# How does an antibody fit the surface of a carrier domain?

The surface this binder covers pairs a loop rich in acidic residues with a neighbouring patch of hydrophobic side chains on helices. It belongs to a carrier domain-containing protein from Actinomycetes, and the binder is an antibody Fv. Every structure and effect described here comes from computer prediction, not from measurement.

Target sequence: MASTGIEDVRTWILSRHPERDSLSPDENLIESRLVDSLSFVELVYAIEGASGVEIDFDTIDIQDFQTLSAIEKAFFVTV

Starting Fv: VH: QVQLVQSGAEVKKPGASVKVSCKAFGYDPTLRSRHWVRQAPGQGLEWVGWINLRKGTTNYAQKFQGRVTMTRDTSISTAYMELSRLRSDDTAVYYCARLTPGDDFDAIWGQGTMVTVSS VL: DIQMTQSPSSVSASVGDRVTIACRASESVTYYLNWYQQRPGKAPQLLIYAADHLESGVPSRFSGSGSGTDFTLTINSLQPEDFATYYCQQNFAKAPTFGGGTKLEIK

This is the structural model for those sequences.
Amino acid sequence: MASTGIEDVRTWILSRHPERDSLSPDENLIESRLVDSLSFVELVYAIEGASGVEIDFDTIDIQDFQTLSAIEKAFFVTV
Amino acid sequence: QVQLVQSGAEVKKPGASVKVSCKAFGYDPTLRSRHWVRQAPGQGLEWVGWINLRKGTTNYAQKFQGRVTMTRDTSISTAYMELSRLRSDDTAVYYCARLTPGDDFDAIWGQGTMVTVSS
Amino acid sequence: DIQMTQSPSSVSASVGDRVTIACRASESVTYYLNWYQQRPGKAPQLLIYAADHLESGVPSRFSGSGSGTDFTLTINSLQPEDFATYYCQQNFAKAPTFGGGTKLEIK
């Protein structure tokens, strides 16, 4: 795929949930607690590492992090 | 530990402008933005906006769009909030703050700056 | 902007009482909800972040609950130093907004 970076994020999330086999792009990460407040900073670092985009913790819009699709749109899509 | 220190109290007439400063003391590479929050006497807290110090980008509450300007001087770790066309109901304490607490980050508030708008 | 509504606006209670304060968001903020305490003449101080996580140094008599749009702050066994105004604040959106506040008065 054109964005191998989003697959790195998907893999990172799944690695923290060994009981899961899959993670759909539209599954809500925050409401399902696949990513909680304790792991959110680590998720942001994983996204920065995979995308090369700097993310400002002080002005985050959580809507951008609710699904893999949202993360990809916000941090990985180039136009 | 980072401290936010604000400029002193101001008394202004209606129609004037005020510019409040907020200087950070101490080093925290994750403190990249400043939020501004105001509180009229006897009233609640009201978010005014934020500025990203590195990028200079801003986001203002809809109520203040067109009257507030936030700027910064990164060489002295200082953010500024300027409010124009002052009205008597702009009388408030203005705080600068970090509002994104978490496991690695504390909430940080300046001491507040009283701005009084009176004829 | 997401609007935050607190109730009640004020409450009178005695030392030792249990007090609850409600906060409702105009749209879901998931768990990204903070509670602040503000004593007269002081800047607000964080009590609870992420709806139910106590900030370091906050007494265990404080607790938070809720998710989505409806949240509650509870103070068990009210103490004299708890006389203050309490605010909820969402940090879900880029524009973090506050509730109107609840003034806690001791009888």

Binder residues are marked HC (heavy chain) or LC (light chain), and unmarked residues are the target's. Numbering runs sequentially along each chain. Each mutant is made from, and compared with, the current lead, the best design so far.

At the start, the heavy chain covers the acidic loop from E54 to T59, while the light chain reaches I30, R33, S37 and the stretch from D61 to Q66.

## LC S28→R/T30→I/K94→H

How would LC S28→R/T30→I/K94→H change engagement with the target?

Predicted engagement weakens. In the current lead, LC S28 grazes E31, LC T30 rests on I30 and LC K94 lies against D61. Losing a positive charge beside D61 may hurt, but the mutant cannot be placed reliably, so no one mutation can be blamed.

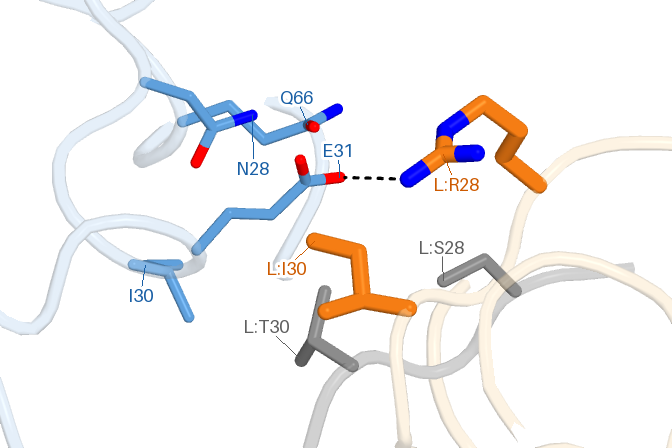
LC T30→I/S28→R near N28, I30, E31 and Q66, with old side chains gray, new ones orange and target residues blue. Only one of the repeated predictions is pictured each time, with dashes for its possible hydrogen bonds; the text goes by what most predictions agree on, which may be fewer bonds.

## HC L99→N/LC P96→R

Is the HC L99→N/LC P96→R mutant likely to gain or lose affinity?

It is predicted to lose a great deal. Neither original residue touches the target consistently, and the mutant has no dependable binding geometry, so contacts do not explain the loss.

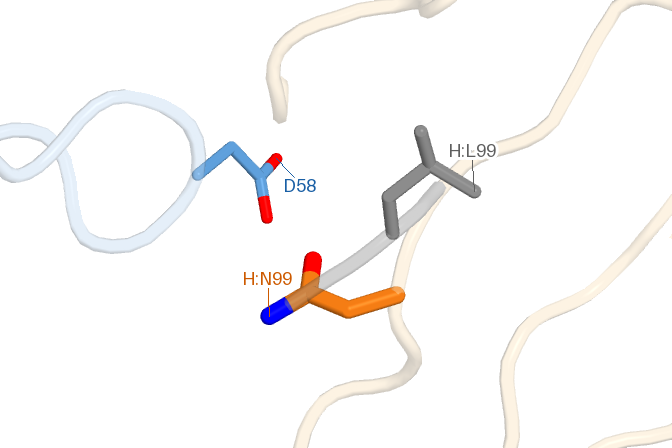
HC L99→N near D58, with the mutant overlaid on the earlier pose.

## HC L31→K/LC Y31→R/F92→Q

Does HC L31→K/LC Y31→R/F92→Q improve complementarity?

No, modelled binding is far worse. HC L31 only brushes D58, but LC Y31 hydrogen-bonds to R33 and LC F92 lies across I62, Q63 and Q66. Removing two rings and putting arginine beside R33 are plausible costs, though the new placement is uncertain.

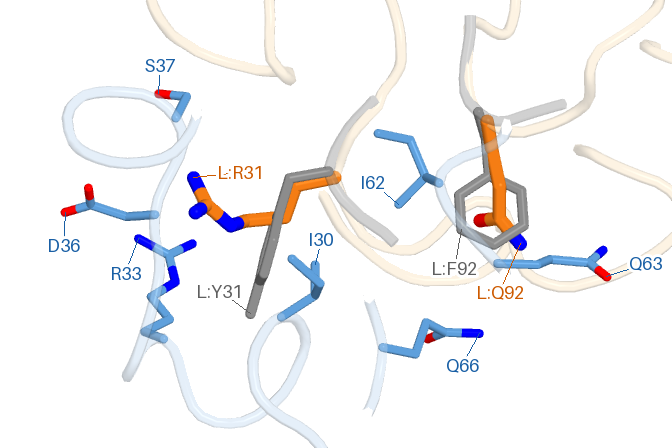
LC F92→Q/Y31→R overlaid on the earlier pose, near R33, I62, Q63 and Q66.

## HC D103→I/LC F92→L

What would HC D103→I/LC F92→L do to engagement?

It weakens computed engagement. HC D103 skims S37 and L38, while LC F92 meets I62 through both packing and a backbone hydrogen bond. Leucine may cover that helix less well than a ring, but no trustworthy pose emerges to check this.

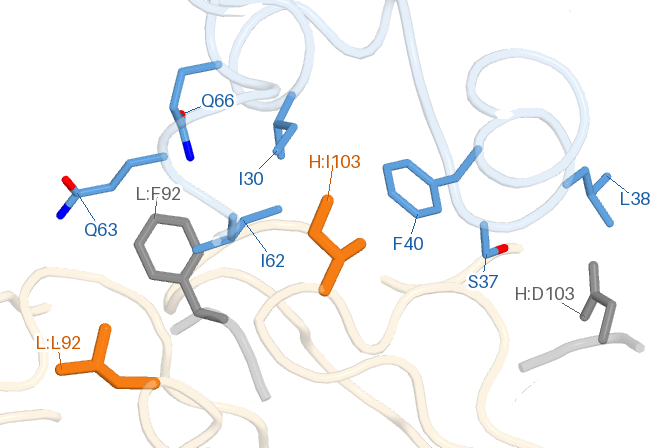
LC F92→L/HC D103→I with S37, L38, I62 and Q66.

## HC N52→K/LC Y32→F

Should HC N52→K/LC Y32→F raise or lower affinity?

Predicted affinity rises greatly, and this mutant becomes the current lead. LC Y32 touches I62, whereas LC F32 nestles among I30, F40 and I62, suggesting that this hydrophobic patch prefers a ring without a hydroxyl. HC position 52 trades a hydrogen bond to D56 for packing against T59.

Elsewhere, LC Y31 gains hydrogen bonds to the V35 and D36 backbone. HC R32 gains a salt bridge with E48 but loses its backbone bond to D58, and HC R98 loses its D58 salt bridge. Neither mutation can be credited alone.

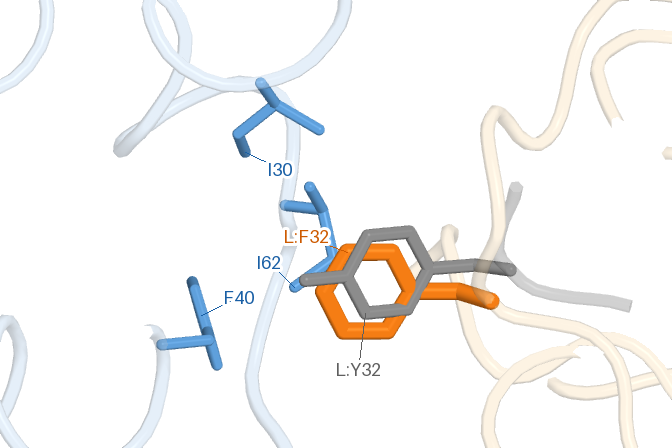
LC Y32→F beside I30, F40 and I62.

## HC L99→N/LC V29→I

Does HC L99→N/LC V29→I make a better fit?

No, predicted binding is far worse, with no reliable pose. In the current lead, HC L99 bonds to D58 through its backbone, and LC V29 makes no lasting contact. This second large loss involving HC L99→N suggests that the leucine supports the shape of CDR-H3.

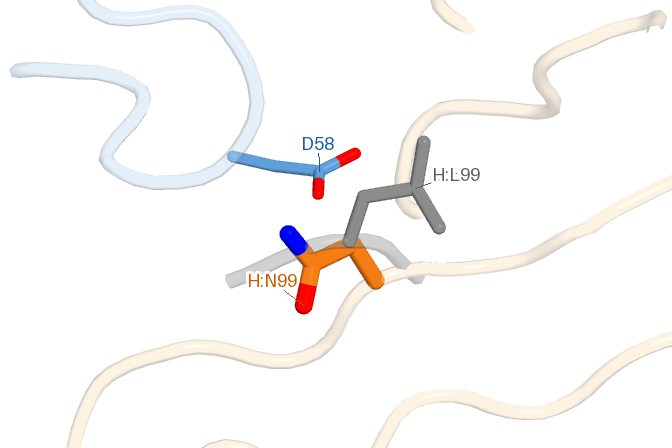
HC L99→N next to D58.

## HC F105→G

How would HC F105→G alter engagement?

Modelled engagement weakens. The ring lies against F57, and glycine leaves nothing to replace it. HC R32 also loses its links to E48 and I55, and LC Y31 leaves R33, so a more flexible loop may unsettle other contacts.

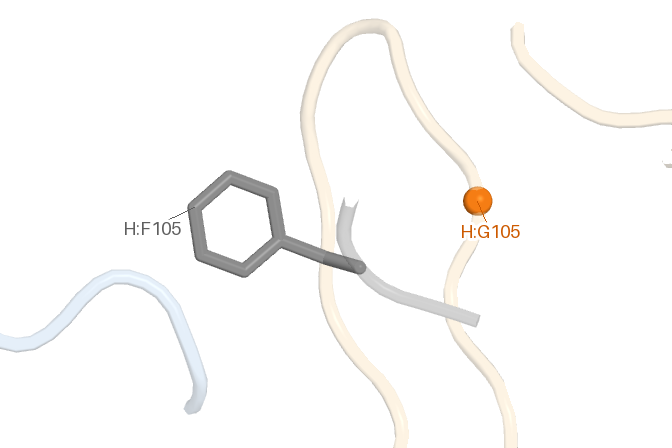
HC F105→G, with the old binder overlaid on the new pose and no target residue close enough to draw.

## HC R32→T/LC T30→Y/Y31→W

Is HC R32→T/LC T30→Y/Y31→W likely to gain or lose affinity?

Likely neither: predicted affinity holds, and the current lead stays. HC position 32 exchanges its E48 and E54 salt bridges and I55 bond for a hydrogen bond to D56. LC Y30 reaches E31 as well as I30, while LC W31 keeps the packing on I30, D36 and S37 without tyrosine's hydrogen bonds. Gains and losses may cancel.

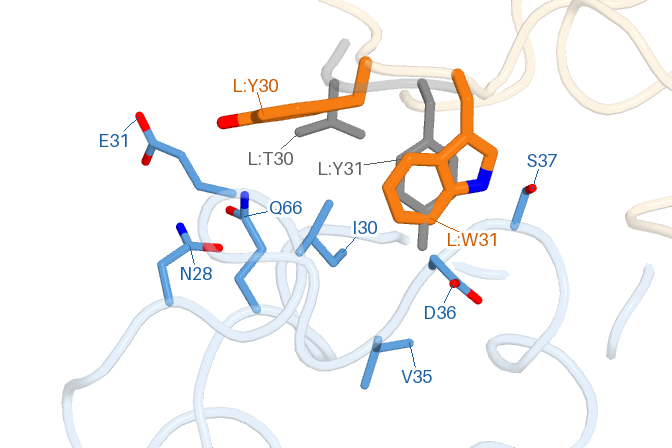
LC Y31→W/T30→Y near I30, E31, D36 and S37.

## HC L99→R

Does HC L99→R improve complementarity?

No, computed binding is far worse. The backbone hydrogen bond to D58 dwindles to a glancing touch, HC R98 stops packing against D58, and HC R32 loses its E48 salt bridge. Positive charge might seem suited to an acidic loop, but leucine's structural role apparently matters more.

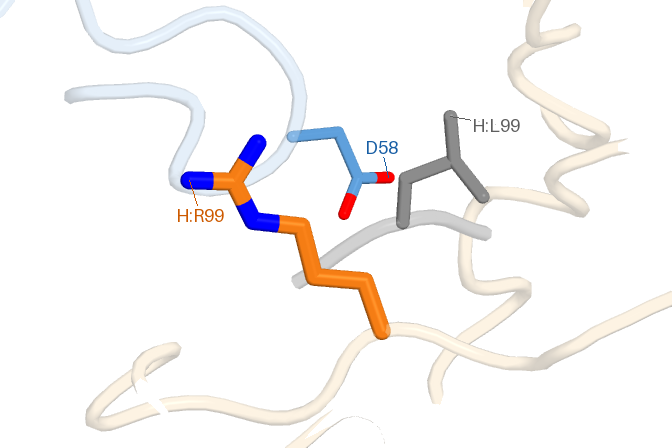
HC L99→R beside D58.

## HC S33→M/LC Y31→L/F92→H

How would HC S33→M/LC Y31→L/F92→H affect engagement?

Predicted engagement weakens sharply, leaving no convincing pose. Methionine lacks the hydroxyl with which HC S33 bonds to D56 and D58. Leucine cannot reproduce LC Y31's bonds to V35 and D36, and histidine offers I62 a more polar ring than LC F92. Any of these could contribute.

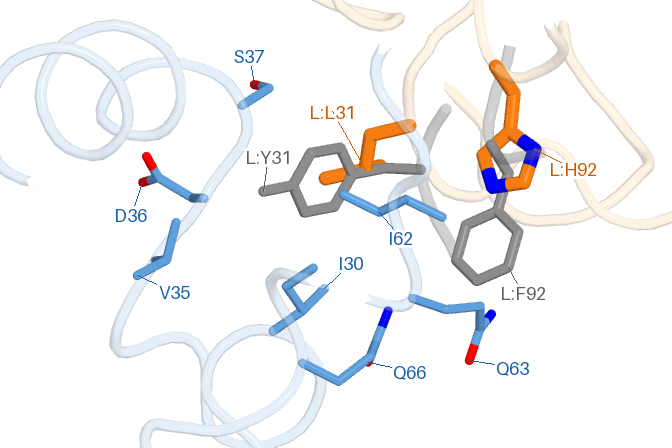
LC Y31→L/F92→H with V35, D36, I62 and Q66.

## HC R54→K/LC Y31→W/P96→R

Is affinity likely to rise or fall with HC R54→K/LC Y31→W/P96→R?

It is predicted to rise, making this the current lead. Where proline makes no steady contact, LC R96 hydrogen-bonds to the backbone of D58 and I60 and lies against T59. Arginine's long reach and multiple donors suit backbone carbonyls. LC W31 covers I30, D36 and S37 without tyrosine's hydrogen bonds, and HC K54 drops the E54 salt bridge.

The new bonds may outweigh these losses, though the mutations are not separated here. The earlier loss with LC P96→R may therefore reflect its partner, HC L99→N.

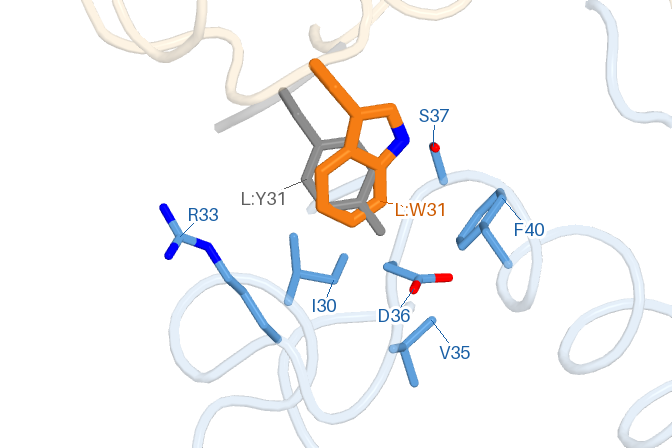
LC Y31→W among I30, D36, S37 and F40.

## HC T100→Y/LC W31→T

Does HC T100→Y/LC W31→T improve the fit?

No, modelled binding is far worse. HC T100 holds D58 through backbone and side-chain hydrogen bonds, and tyrosine, perhaps too bulky, keeps neither. LC T31 merely grazes S37 where tryptophan spans I30, D36 and S37. Two contact areas thus erode together.

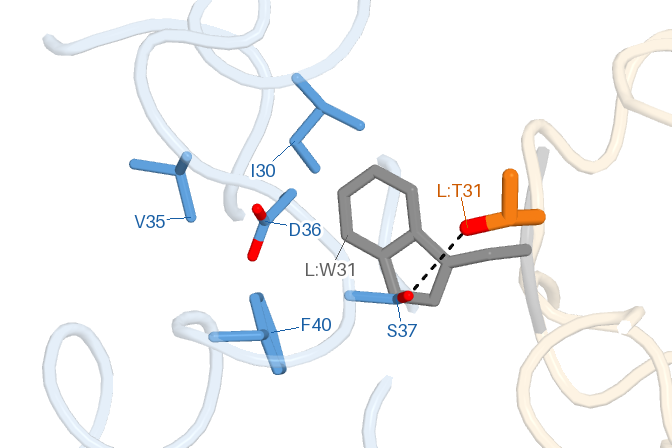
LC W31→T near I30, D36, S37 and F40.

## HC S33→A/LC W31→F

How would HC S33→A/LC W31→F change engagement?

Computed engagement weakens greatly. Alanine removes the hydroxyl that bonds to D56, although its backbone bonds there instead. LC F31 keeps tryptophan's partners and adds F40, so local contacts explain little. The cost may lie elsewhere, as HC R32 loses E54 and LC F92 loses its backbone bond with I62.

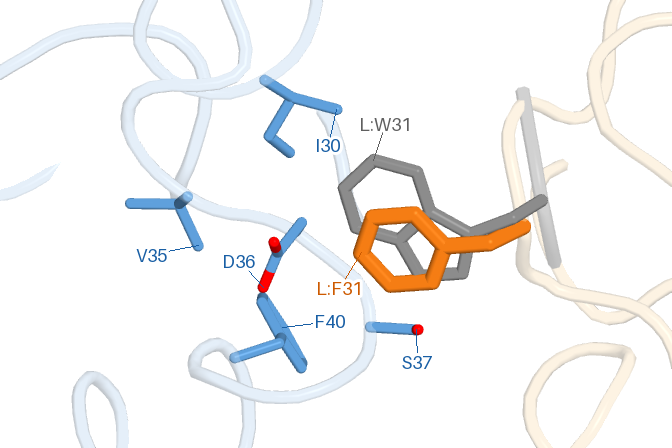
LC W31→F beside I30, D36, S37 and F40.

## LC R96→S

Is the LC R96→S mutant likely to gain or lose affinity?

A large loss is predicted. Serine is too short to reach the D58 and I60 backbone, and HC H35, HC L99 and HC T100 also lose hydrogen bonds to D58. This single mutation shows the arginine's importance, probably in holding the target loop against the heavy chain.

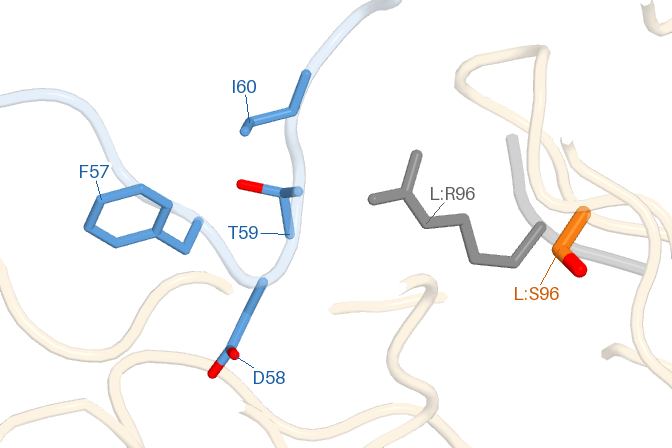
LC R96→S with F57, D58, T59 and I60.

## LC F32→H/N91→D

Does LC F32→H/N91→D improve complementarity?

No, predicted binding is far worse. LC H32 keeps I62 but loses F40, while LC D91 skims I60 and I62 just as asparagine does. Added polarity by the hydrophobic patch, or negative charge near an acidic surface, could be responsible.

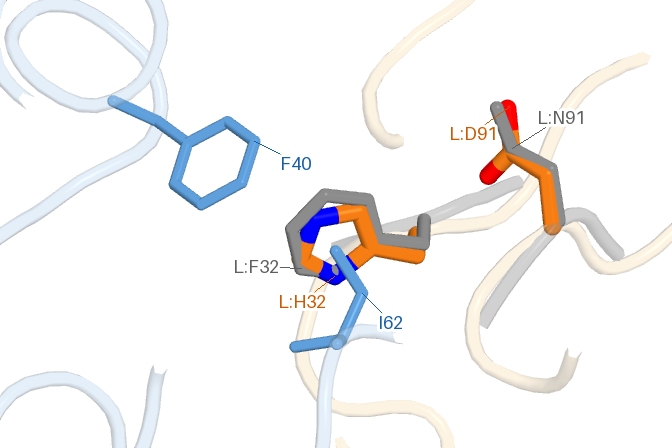
LC F32→H/N91→D near F40 and I62.

## LC T30→S

What would LC T30→S do to engagement?

It strengthens predicted engagement and is carried into the current lead. Threonine rests against I30, whereas serine, a methyl group smaller, only brushes it. The contacts do not explain the gain, though neighbouring rings may have more room to settle.

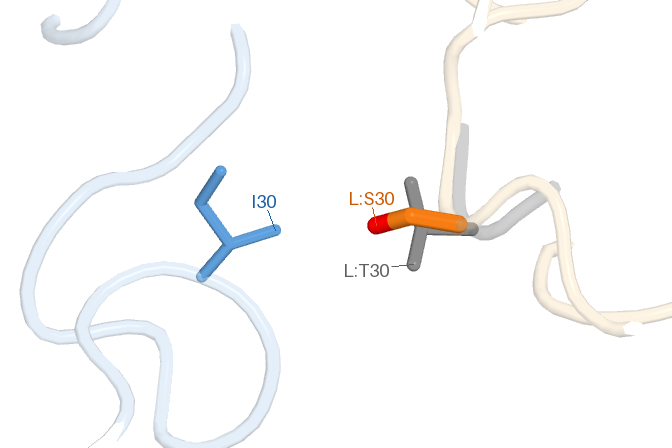
LC T30→S next to I30.

## HC D103→I/D104→L/LC N91→V

Should HC D103→I/D104→L/LC N91→V raise or lower affinity?

Neither is expected, and the current lead stays. HC I103 and HC L104 find new packing against S37 and V41 respectively, where the aspartates contribute little, and LC V91 remains marginal. However, HC L99 and HC T100 lose their backbone bonds to D58, possibly offsetting the added packing.

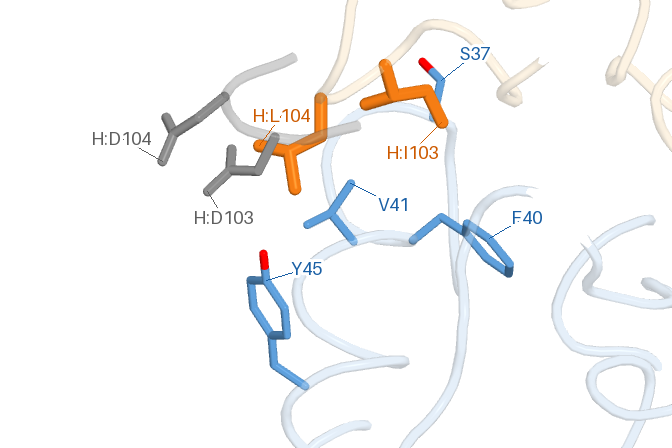
HC D103→I/D104→L near S37, F40, V41 and Y45, with the old binder overlaid on the new pose.

## HC G102→D/D104→L

Does HC G102→D/D104→L make a better fit?

No, modelled binding is about unchanged, and the mutations are not kept. Unlike glycine, HC D102 touches F57, but it brings negative charge close to D56, which may cancel the benefit. HC position 104 makes no steady contact before or after.

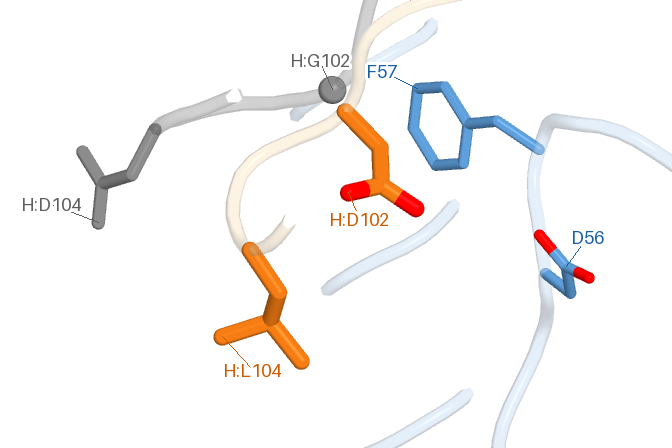
HC G102→D/D104→L with D56 and F57.

## Which design comes out best?

The best design carries HC N52→K/R54→K and LC T30→S/Y31→W/Y32→F/P96→R. Its predicted binding is far better than that of the starting Fv, and its interface is modelled with confidence.

Final Fv: VH: QVQLVQSGAEVKKPGASVKVSCKAFGYDPTLRSRHWVRQAPGQGLEWVGWIKLKKGTTNYAQKFQGRVTMTRDTSISTAYMELSRLRSDDTAVYYCARLTPGDDFDAIWGQGTMVTVSS VL: DIQMTQSPSSVSASVGDRVTIACRASESVSWFLNWYQQRPGKAPQLLIYAADHLESGVPSRFSGSGSGTDFTLTINSLQPEDFATYYCQQNFAKARTFGGGTKLEIK

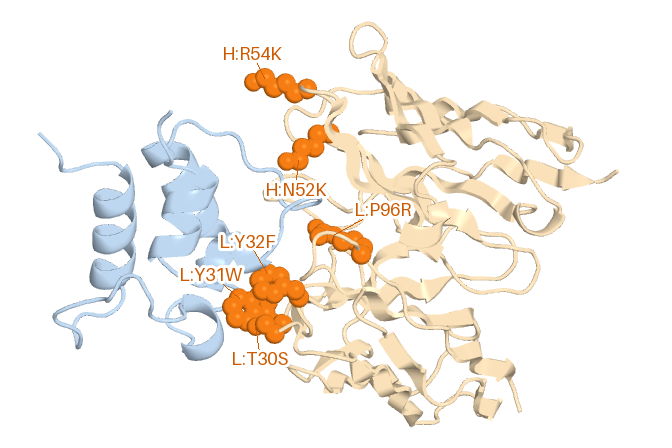
The whole final complex, with the target pale blue, the binder pale orange and side chains that differ from the start as orange spheres.

## What does this target want from a binder?

The predictions favor a hydrogen-bond network around D58, built from HC H35, HC T100 and the backbone of HC L99, with arginine at LC 96 reaching the D58 and I60 backbone. A small hydroxyl at HC 33 suits D56. Basic residues at HC 32 and HC 54 pair with E48 and E54 in the final model, although these salt bridges appear more negotiable.

Over I30, F40 and I62, they favor aromatic side chains: tryptophan at LC 31 and phenylalanine at LC 32 and LC 92, though the evidence comes from combined mutations. Alongside them, serine does better than threonine at LC 30.

They argue against replacing HC L99 with a polar or charged residue, shortening LC R96 to serine, or reducing HC F105 to glycine. Mutants with bulk at HC 100 or polar replacements for the light-chain rings also fare poorly. Even on this acidic surface, added positive charge seems useful only where it reaches a partner without disturbing the loops around D58.